Side-chain changes in a nanobody directed at a plant pentacotripeptide-repeat region

The target is the pentacotripeptide-repeat region of a PRORP domain-containing protein from Ensete ventricosum.

Target sequence: MSHFGRLRSLALPFMALEPKLLELFHEMQEEGLMPNSVTFVAVLTVCGHAGLVDKGIRIFESMKQRCNIKSGVEHYGCAVDLLARSGRLSEALNVIAKVP

Starting nanobody (VHH), numbered sequentially along the chain: QVQLQESGGGLVAAGGSLRLSCAASGNSFSLYAYGWYRQAPGKERELVASIGTSGRANYADSVKGRFTISRDNAKNTVYLAMASLKPEDTAVYYCAAWRFPGDPDDPDSIKFYLYWGQGTQVTVSS

Co-folded model of the target and the binder:
Amino acid sequence: MSHFGRLRSLALPFMALEPKLLELFHEMQEEGLMPNSVTFVAVLTVCGHAGLVDKGIRIFESMKQRCNIKSGVEHYGCAVDLLARSGRLSEALNVIAKVP
Amino acid sequence: QVQLQESGGGLVAAGGSLRLSCAASGNSFSLYAYGWYRQAPGKERELVASIGTSGRANYADSVKGRFTISRDNAKNTVYLAMASLKPEDTAVYYCAAWRFPGDPDDPDSIKFYLYWGQGTQVTVSS
Repeated sequence: MSHFGRLRSLALPFMALEPKLLELFHEMQEEGLMPNSVTFVAVLTVCGHAGLVDKGIRIFESMKQRCNIKSGVEHYGCAVDLLARSGRLSEALNVIAKVP
Repeated sequence: QVQLQESGGGLVAAGGSLRLSCAASGNSFSLYAYGWYRQAPGKERELVASIGTSGRANYADSVKGRFTISRDNAKNTVYLAMASLKPEDTAVYYCAAWRFPGDPDDPDSIKFYLYWGQGTQVTVSS
């Protein structure tokens, strides 16, 4: 990343995804908390505000797989909202089709 | 990589006490959070107590006031002191360790490390 682009990123009003998520998971470790369904909603909300859809989905899948978290209806709702707001309607419909 | 070995389980009468130990091998014991989980026959594994890197402890409602989790960073060991044991506390008890550092290969991502011990049986007779 160029020096100018790096400075613009630091100056933007939205916070970069990395600092907010690092702070969240650092605090979880200090408090002795394991990721759960609420943690997943928080990650998707942060990613949605930052416009980082693909990263949010990858973090979700990694957390779900490695921490054995089962997806609930609220998780599918957050995923659909993130995809739809990003203009990825076909993917959003596929997620809706998977909801039991 | 962390390996966890539980000990201290056994048979105890209702109202009795036990102390479980979880010896952790590997690097960086102080960087992990730890928890004790239990699984009774026919039930799902449930969190009993956890302890963060700050020393903050959390407890399931069913064990508050009876169980105490602690960690000894000098001995790389986590303990679960169990008092006023009830038959419903009968289960296999598992130690878990977890750490969620930033990903050095992707600064916008998190690594999820989770390790489990083999378990130790606790049986509380009525």

All structures and effects on binding described here are computed, not measured.

1. The first mutant adds L31R, S50R and F100E to the starting nanobody, the initial template, and predicted affinity falls sharply. In the template, binder Phe100 lies against target Phe25 and Pro35, while binder Leu31 and Ser50 hydrogen-bond to target Gln29 and Gly32, respectively. The mutant cannot be placed reliably. A carboxylate beside a hydrophobic patch is a plausible cost, although either arginine may contribute.

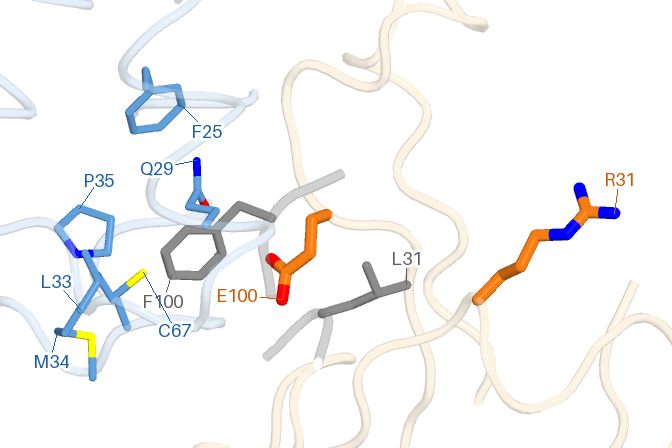
F100E and L31R, with old side chains in gray and new ones in orange, near target residues in blue that include Phe25, Gln29 and Pro35. In every panel, a dashed line is a polar contact in that particular model; a bond that most other predictions lack is treated as absent in the text.

2. With A33L, F100W and L114W, the nanobody is predicted to bind more tightly, and this mutant becomes the template. Where alanine only grazes the target, binder Leu33 covers target Gln29, Gly32, Leu33 and Met34. Binder Trp100 keeps target Phe25 and exchanges Pro35 for Leu22, while binder Trp114 adds target Pro35 and Ile69. The nanobody shifts, losing two hydrogen bonds, gaining another and bringing its framework Tyr37 and Leu47 onto target Met34. Greater hydrophobic burial probably explains the joint gain.

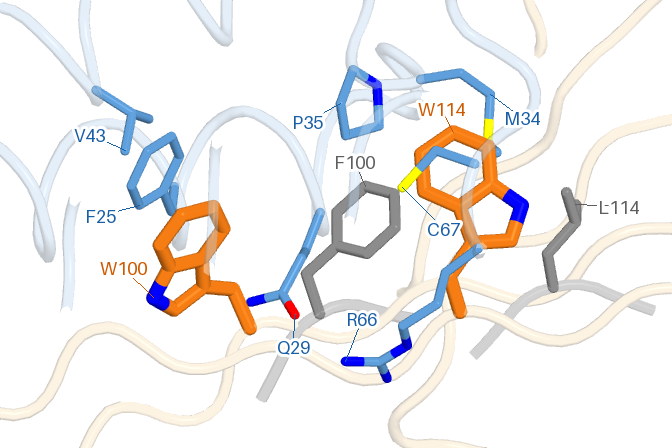
F100W and L114W, with target residues including Phe25, Met34, Pro35 and Cys67.

3. Combining L31M, G52L and G102A is expected to reduce affinity greatly, and the changes are discarded. None of the original residues makes substantial contact, and no dependable complex emerges for the mutant. Binder Gly52 in CDR2 does lie close to the target stretch from Gln29 to Gly32, so there may be too little room for a side chain.

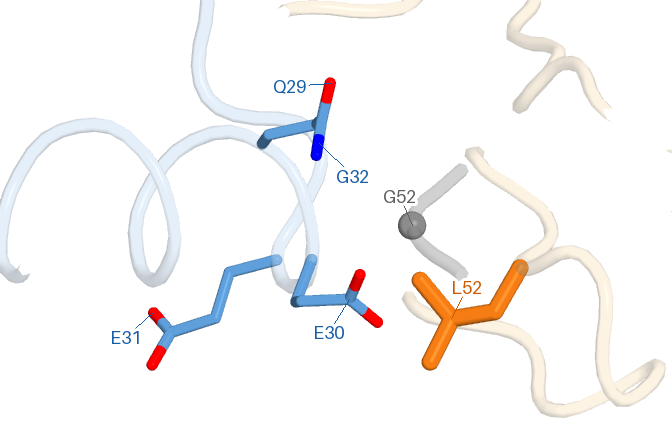
G52L beside target Gln29, Glu30, Glu31 and Gly32.

4. The CDR3 mutant W98L, R99S and W114Y underperforms the template in silico by a wide margin. Binder Trp98 spans target Phe25, Gln29, Met34 and Pro35, of which leucine retains only Pro35. Binder Tyr114 gives up target Pro35 and Ile69 while gaining Arg66, and position 99 remains peripheral. Thinner coverage of the hydrophobic surface is the likely cause.

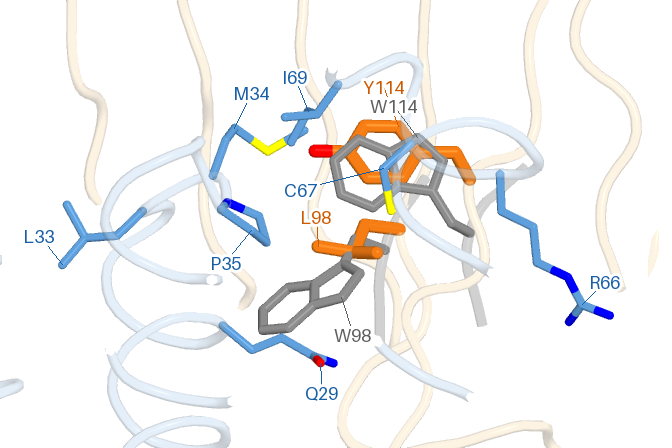
W114Y and W98L, with target residues including Met34, Pro35, Cys67 and Ile69.

5. Predicted affinity falls with R99L, W100T and W114M, so the template stands. Binder Thr100 gains a hydrogen bond to target Gln29 but no longer reaches Leu22. Binder Met114 keeps target Cys67 and loses Met34, Pro35 and Ile69, while binder Leu99 stays at the margin. The added polar contact apparently cannot make up for two broad aromatic surfaces.

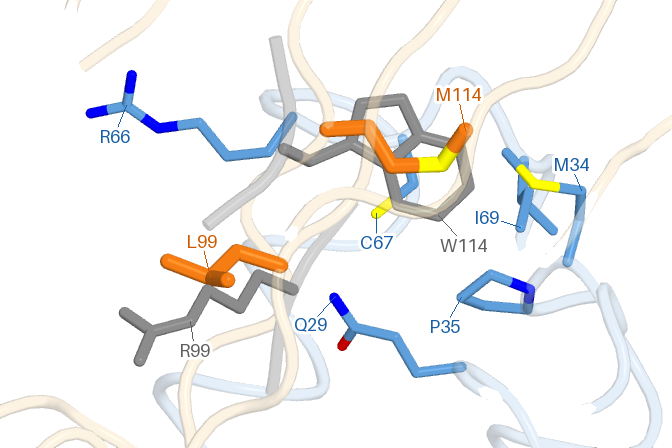
W114M and R99L, with target residues including Gln29, Met34, Pro35 and Cys67.

6. The mutant carrying L33I, R56Y and F112L is expected to be a weaker binder than the template. Binder Ile33 loses target Leu33 and Met34, perhaps because it branches closer to the backbone than leucine. Binder Tyr56 still rests on target Glu31 but cannot form arginine's salt bridge. Binder Leu112 keeps target Phe40 and gains a backbone hydrogen bond to Arg66, but releases Cys67. Any of these losses could matter.

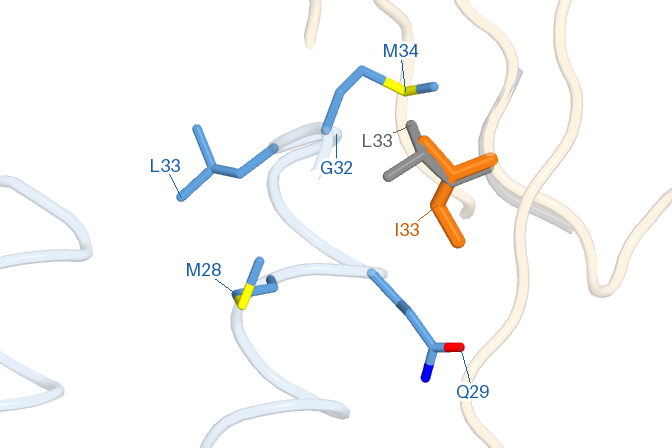
L33I beside target Met28, Gln29, Gly32, Leu33 and Met34.

7. When L33I is joined by R56L and F112K, predicted affinity drops far below that of the template. The mutant's position on the target is uncertain, leaving only the old contacts as a guide. Binder Leu56 cannot pair with the charge of target Glu31, and binder Lys112 would bring a charge to nonpolar target Phe40 and Cys67.

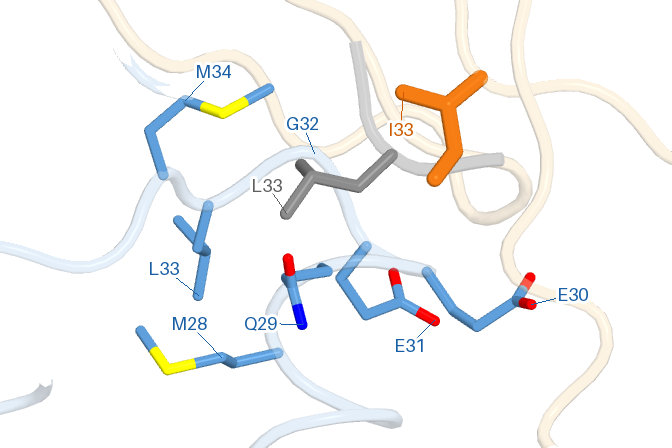
L33I and the target stretch from Met28 to Met34.

8. N58S, I110R and F112I give a mutant predicted to bind much more weakly, with no well-defined complex. In the template, binder Asn58 hydrogen-bonds to the backbone of target Glu31 and Gly32, and binder Ile110 sits on target Leu52 and Ile59. Serine may be too short for the first role and arginine too polar for the second, while F112I removes the ring that meets target Phe40.

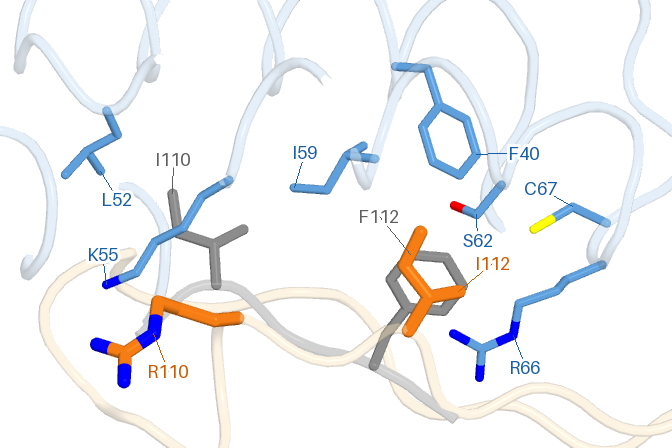
I110R and F112I laid onto the template's pose, with target residues including Phe40, Leu52, Lys55 and Ile59.

9. The single change R99D is expected to reduce affinity and is not retained. Binder Arg99 only brushes target Gln29, whereas aspartate lies against it and forms a hydrogen bond; the backbone of binder Leu31 also regains its bond to that residue. These added contacts do not explain the result, a reminder that more hydrogen bonds need not make a better design.

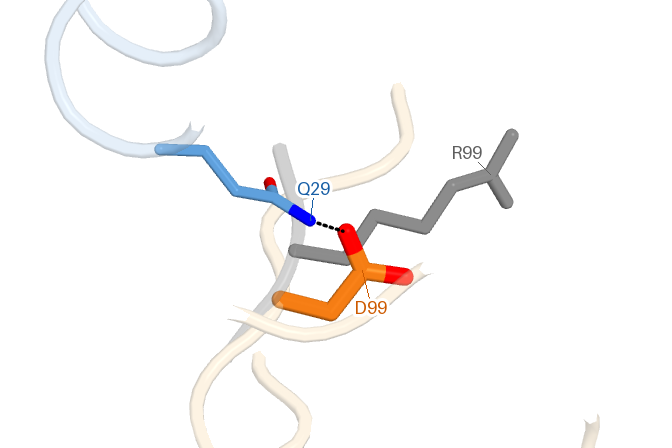
R99D beside target Gln29.

10. With L31K, L33F and N58R, the mutant strongly underperforms the template in silico, and its placement is unresolved. Binder Leu33 already fits against target Gln29 and Gly32 to Met34, so a rigid ring may crowd this site. Arginine at binder position 58 may also be unable to reproduce asparagine's short links to the target backbone.

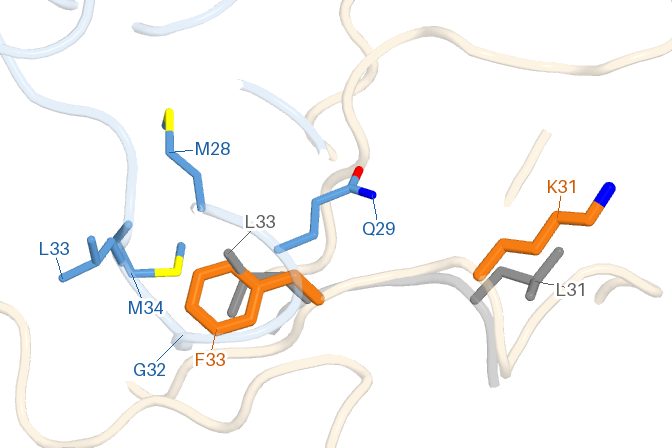
L33F and L31K near target Met28, Gln29, Gly32, Leu33 and Met34.

11. L33Y, W100N and F112E cause a large fall in predicted affinity relative to the template. No credible bound arrangement is obtained. The changes remove the binder's aromatic cover from target Leu22 and Phe25 and from Phe40 and Cys67, offering polar groups that probably suit neither patch. Tyrosine may additionally be too bulky for binder position 33.

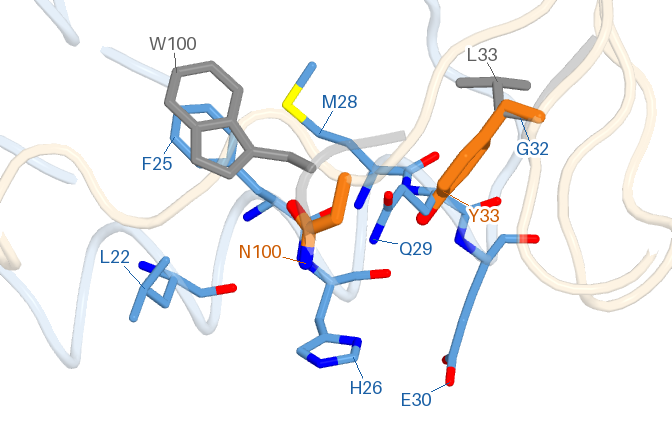
L33Y and W100N laid onto the template's pose, with target residues including Leu22, Phe25, Gln29 and Gly32.

12. W98F alone is expected to enhance affinity and is carried into the template. Binder Phe98 meets the same target residues as tryptophan: Phe25, Gln29, Met34 and Pro35. The gain belongs to this change, although the contacts do not reveal why. The smaller ring may fit more comfortably while preserving the reach that leucine lacks in mutant 4.

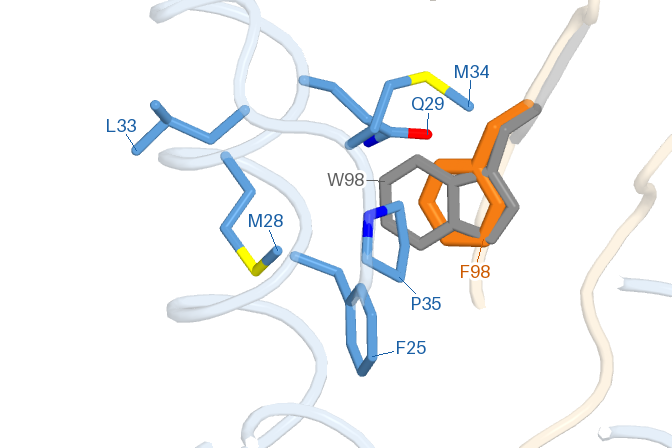
W98F, with target residues including Phe25, Gln29, Met34 and Pro35.

13. The mutant with L33M, F98L and P101V is predicted to bind more weakly than the new template. Binder Met33 keeps leucine's partners, and position 101 has no lasting contact before or after. Binder Leu98, however, loses target Phe25 and Gln29, again suggesting that a ring serves this site better. Elsewhere in CDR3, Asp106 loses its salt bridge to target Lys55, and Ile110 moves from target Lys55 and Ile59 to Leu22.

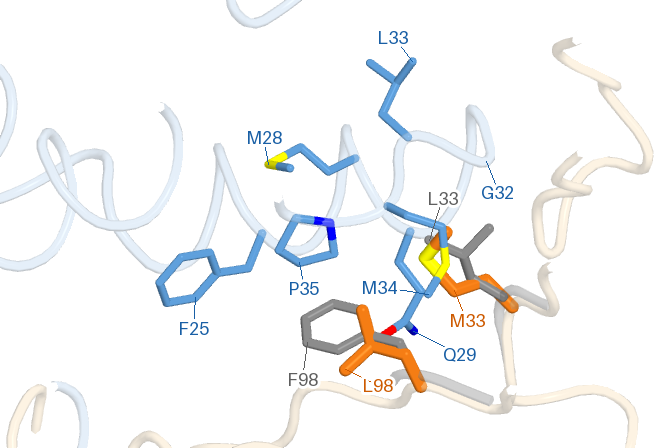
L33M and F98L, with target residues including Phe25, Gln29, Met34 and Pro35.

14. W100L, G102D and W114F are together expected to make a much weaker binder, and the template is kept. The modelled nanobody adopts a different pose. Its residue 100 leaves target Leu21, Phe25 and Gln29 for Ala84, and its residue 114 leaves target Met34, Pro35 and Cys67 for Ile96 and Val99. The tryptophans may anchor the original arrangement, though the new aspartate could also disturb CDR3.

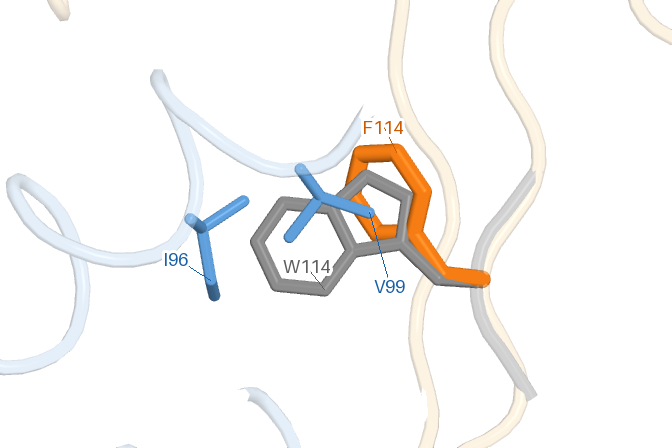
W114F near target Ile96 and Val99, with the template laid onto the mutant's pose.

15. Predicted affinity rises with I110V, F112Y and Y113E, and all three enter the template. Binder Tyr112 preserves packing against target Phe40, Ile59, Arg66 and Cys67 and adds a hydrogen bond to Ser62. Binder Val110 retains target Lys55 and Ile59, binder Glu113 makes no persistent contact, and binder Trp114 now reaches target Arg66. A hydroxyl meeting a polar residue at the edge of a hydrophobic patch is an attractive explanation, but no mutant isolates it.

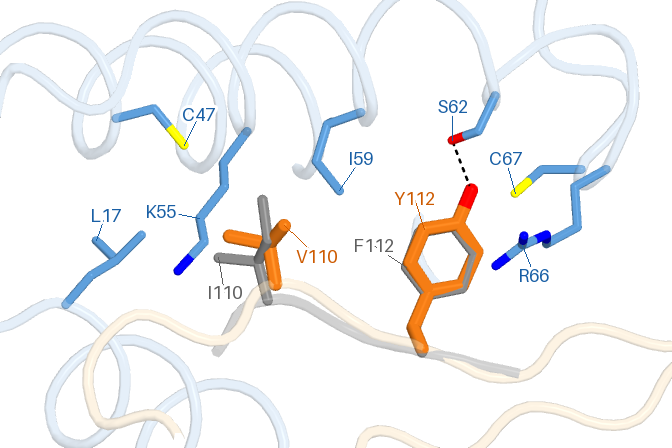
F112Y and I110V, with target residues including Lys55, Ile59, Ser62 and Arg66.

16. G52S, P101E and Y112W produce a mutant that markedly underperforms this template in silico. Binder Trp112 keeps target Phe40 but turns toward Phe25 and Val43, abandoning Ile59, Cys67 and the hydrogen bonds to Ser62 and Arg66. Binder Thr53 and Ser54 lose their bonds to the backbone of target Gln29 and Glu30, possibly because the neighbouring serine displaces CDR2. Binder Glu101 finds no stable partner.

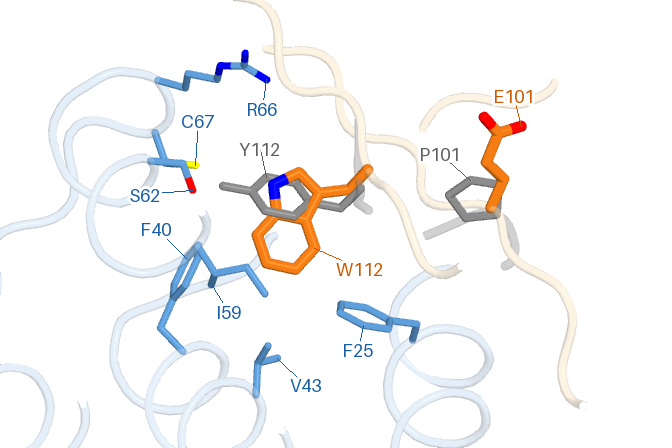
Y112W and P101E, with target residues including Phe25, Phe40, Val43 and Ser62.

17. Introducing L33W, Y34M and W114K is expected to reduce affinity severely, and the template stays. The mutant has no trustworthy bound structure. Lysine is probably a poor substitute for the ring that covers target Met34, Pro35, Arg66 and Cys67, and tryptophan may overfill binder position 33. Binder Tyr34 has little direct contact to lose.

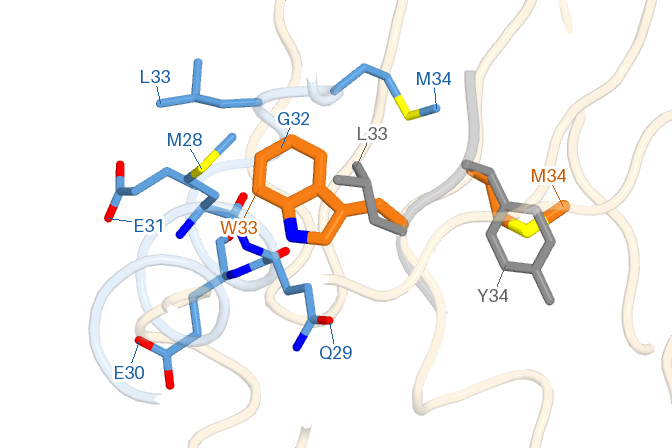
L33W and Y34M laid onto the template's pose, beside target residues Met28 to Met34.

18. With G35E, P107S and D108A, the nanobody is predicted to bind far more weakly than the template and cannot be positioned with confidence. Binder Pro107 forms backbone hydrogen bonds with target Leu17 and Glu18, while binder Asp108 engages target Leu17, Leu52 and Lys55. Replacing both may loosen CDR3, and binder Glu35 would introduce bulk and charge near target Met34.

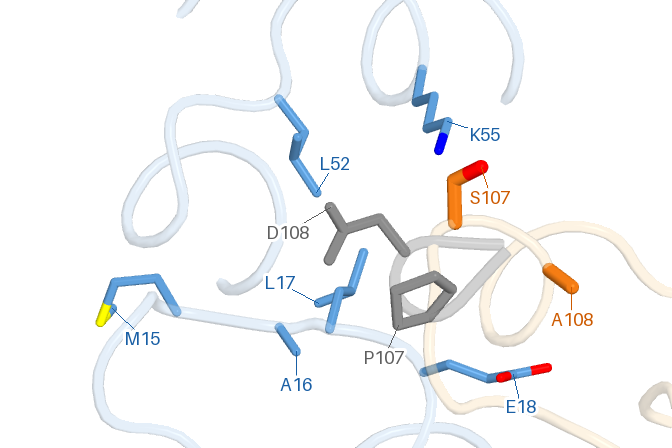
D108A and P107S laid onto the template's pose, with target residues including Leu17, Glu18, Leu52 and Lys55.

19. For G52S, S54G and S109N, predicted affinity falls steeply from the template's level, and the binding geometry is left undetermined. In the template, binder Ser54 hydrogen-bonds to the backbone of target Glu30, and binder Ser109 touches target Glu18. Both contacts may suffer. As in mutants 3 and 16, losing binder Gly52 could also contribute, although it is never changed alone.

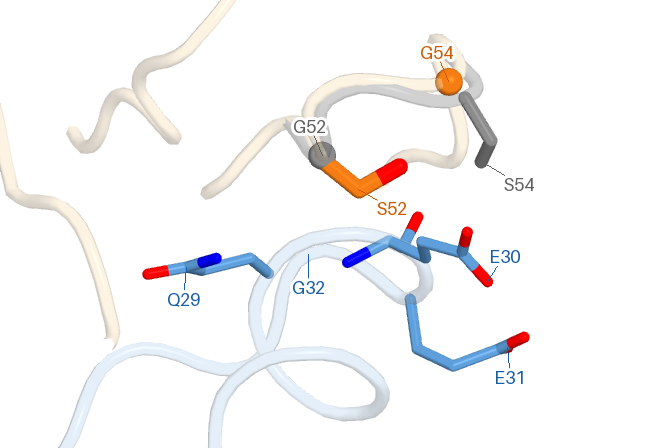
G52S and S54G laid onto the template's pose, beside target Gln29, Glu30, Glu31 and Gly32.

The best design overall is mutant 15, which is predicted to bind much more tightly than the starting nanobody and has a confidently modelled interface. It carries A33L, W98F, F100W, I110V, F112Y, Y113E and L114W.

Final sequence: QVQLQESGGGLVAAGGSLRLSCAASGNSFSLYLYGWYRQAPGKERELVASIGTSGRANYADSVKGRFTISRDNAKNTVYLAMASLKPEDTAVYYCAAFRWPGDPDDPDSVKYEWYWGQGTQVTVSS

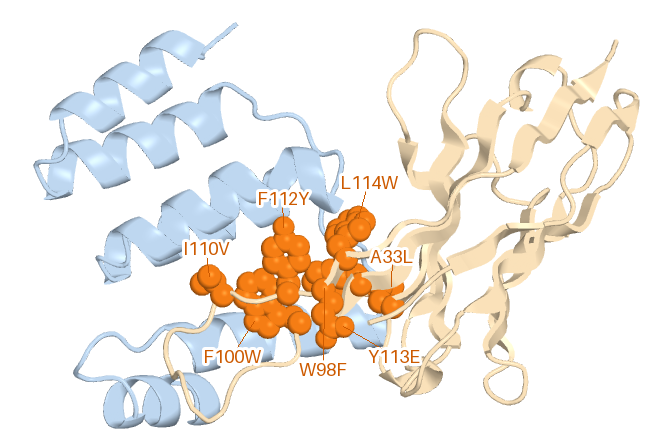
The final complex, with the target in pale blue, the binder in pale orange and side chains that differ from the start as orange spheres.

The predictions favor a binder that covers this target's hydrophobic surface with CDR3 rings of particular sizes. Binder Phe98 spans target Phe25, Gln29, Met34 and Pro35; binder Trp100 covers target Leu21, Leu22 and Phe25; and binder Trp114 bridges target Met34, Pro35 and Cys67. Binder Tyr112 combines packing around target Phe40 and Ile59 with a hydrogen bond to Ser62. Aliphatic residues complete the cover, with binder Leu33 against the target loop at Gly32 to Met34, and valine or isoleucine at binder position 110 against target Ile59.

Around this core, the predictions favor keeping the polar contacts. Binder Ser50, Thr53, Ser54 and Asn58 bond to the target backbone from Gln29 to Gly32, and binder Pro107 and Asp108 hold the region around target Leu17. Binder Glu44, Arg56 and Asp106 pair with target Lys70, Glu31 and Lys55, respectively.

Only W98F and R99D are tested singly, so other preferences are inferred from combinations. With that limit, the predictions favor avoiding aromatic residues at binder position 33, side chains at 52, leucine at 98, aspartate at 99, smaller replacements for the tryptophans at 100 and 114, tryptophan at 112, and charges at 100, 110, 112 or 114.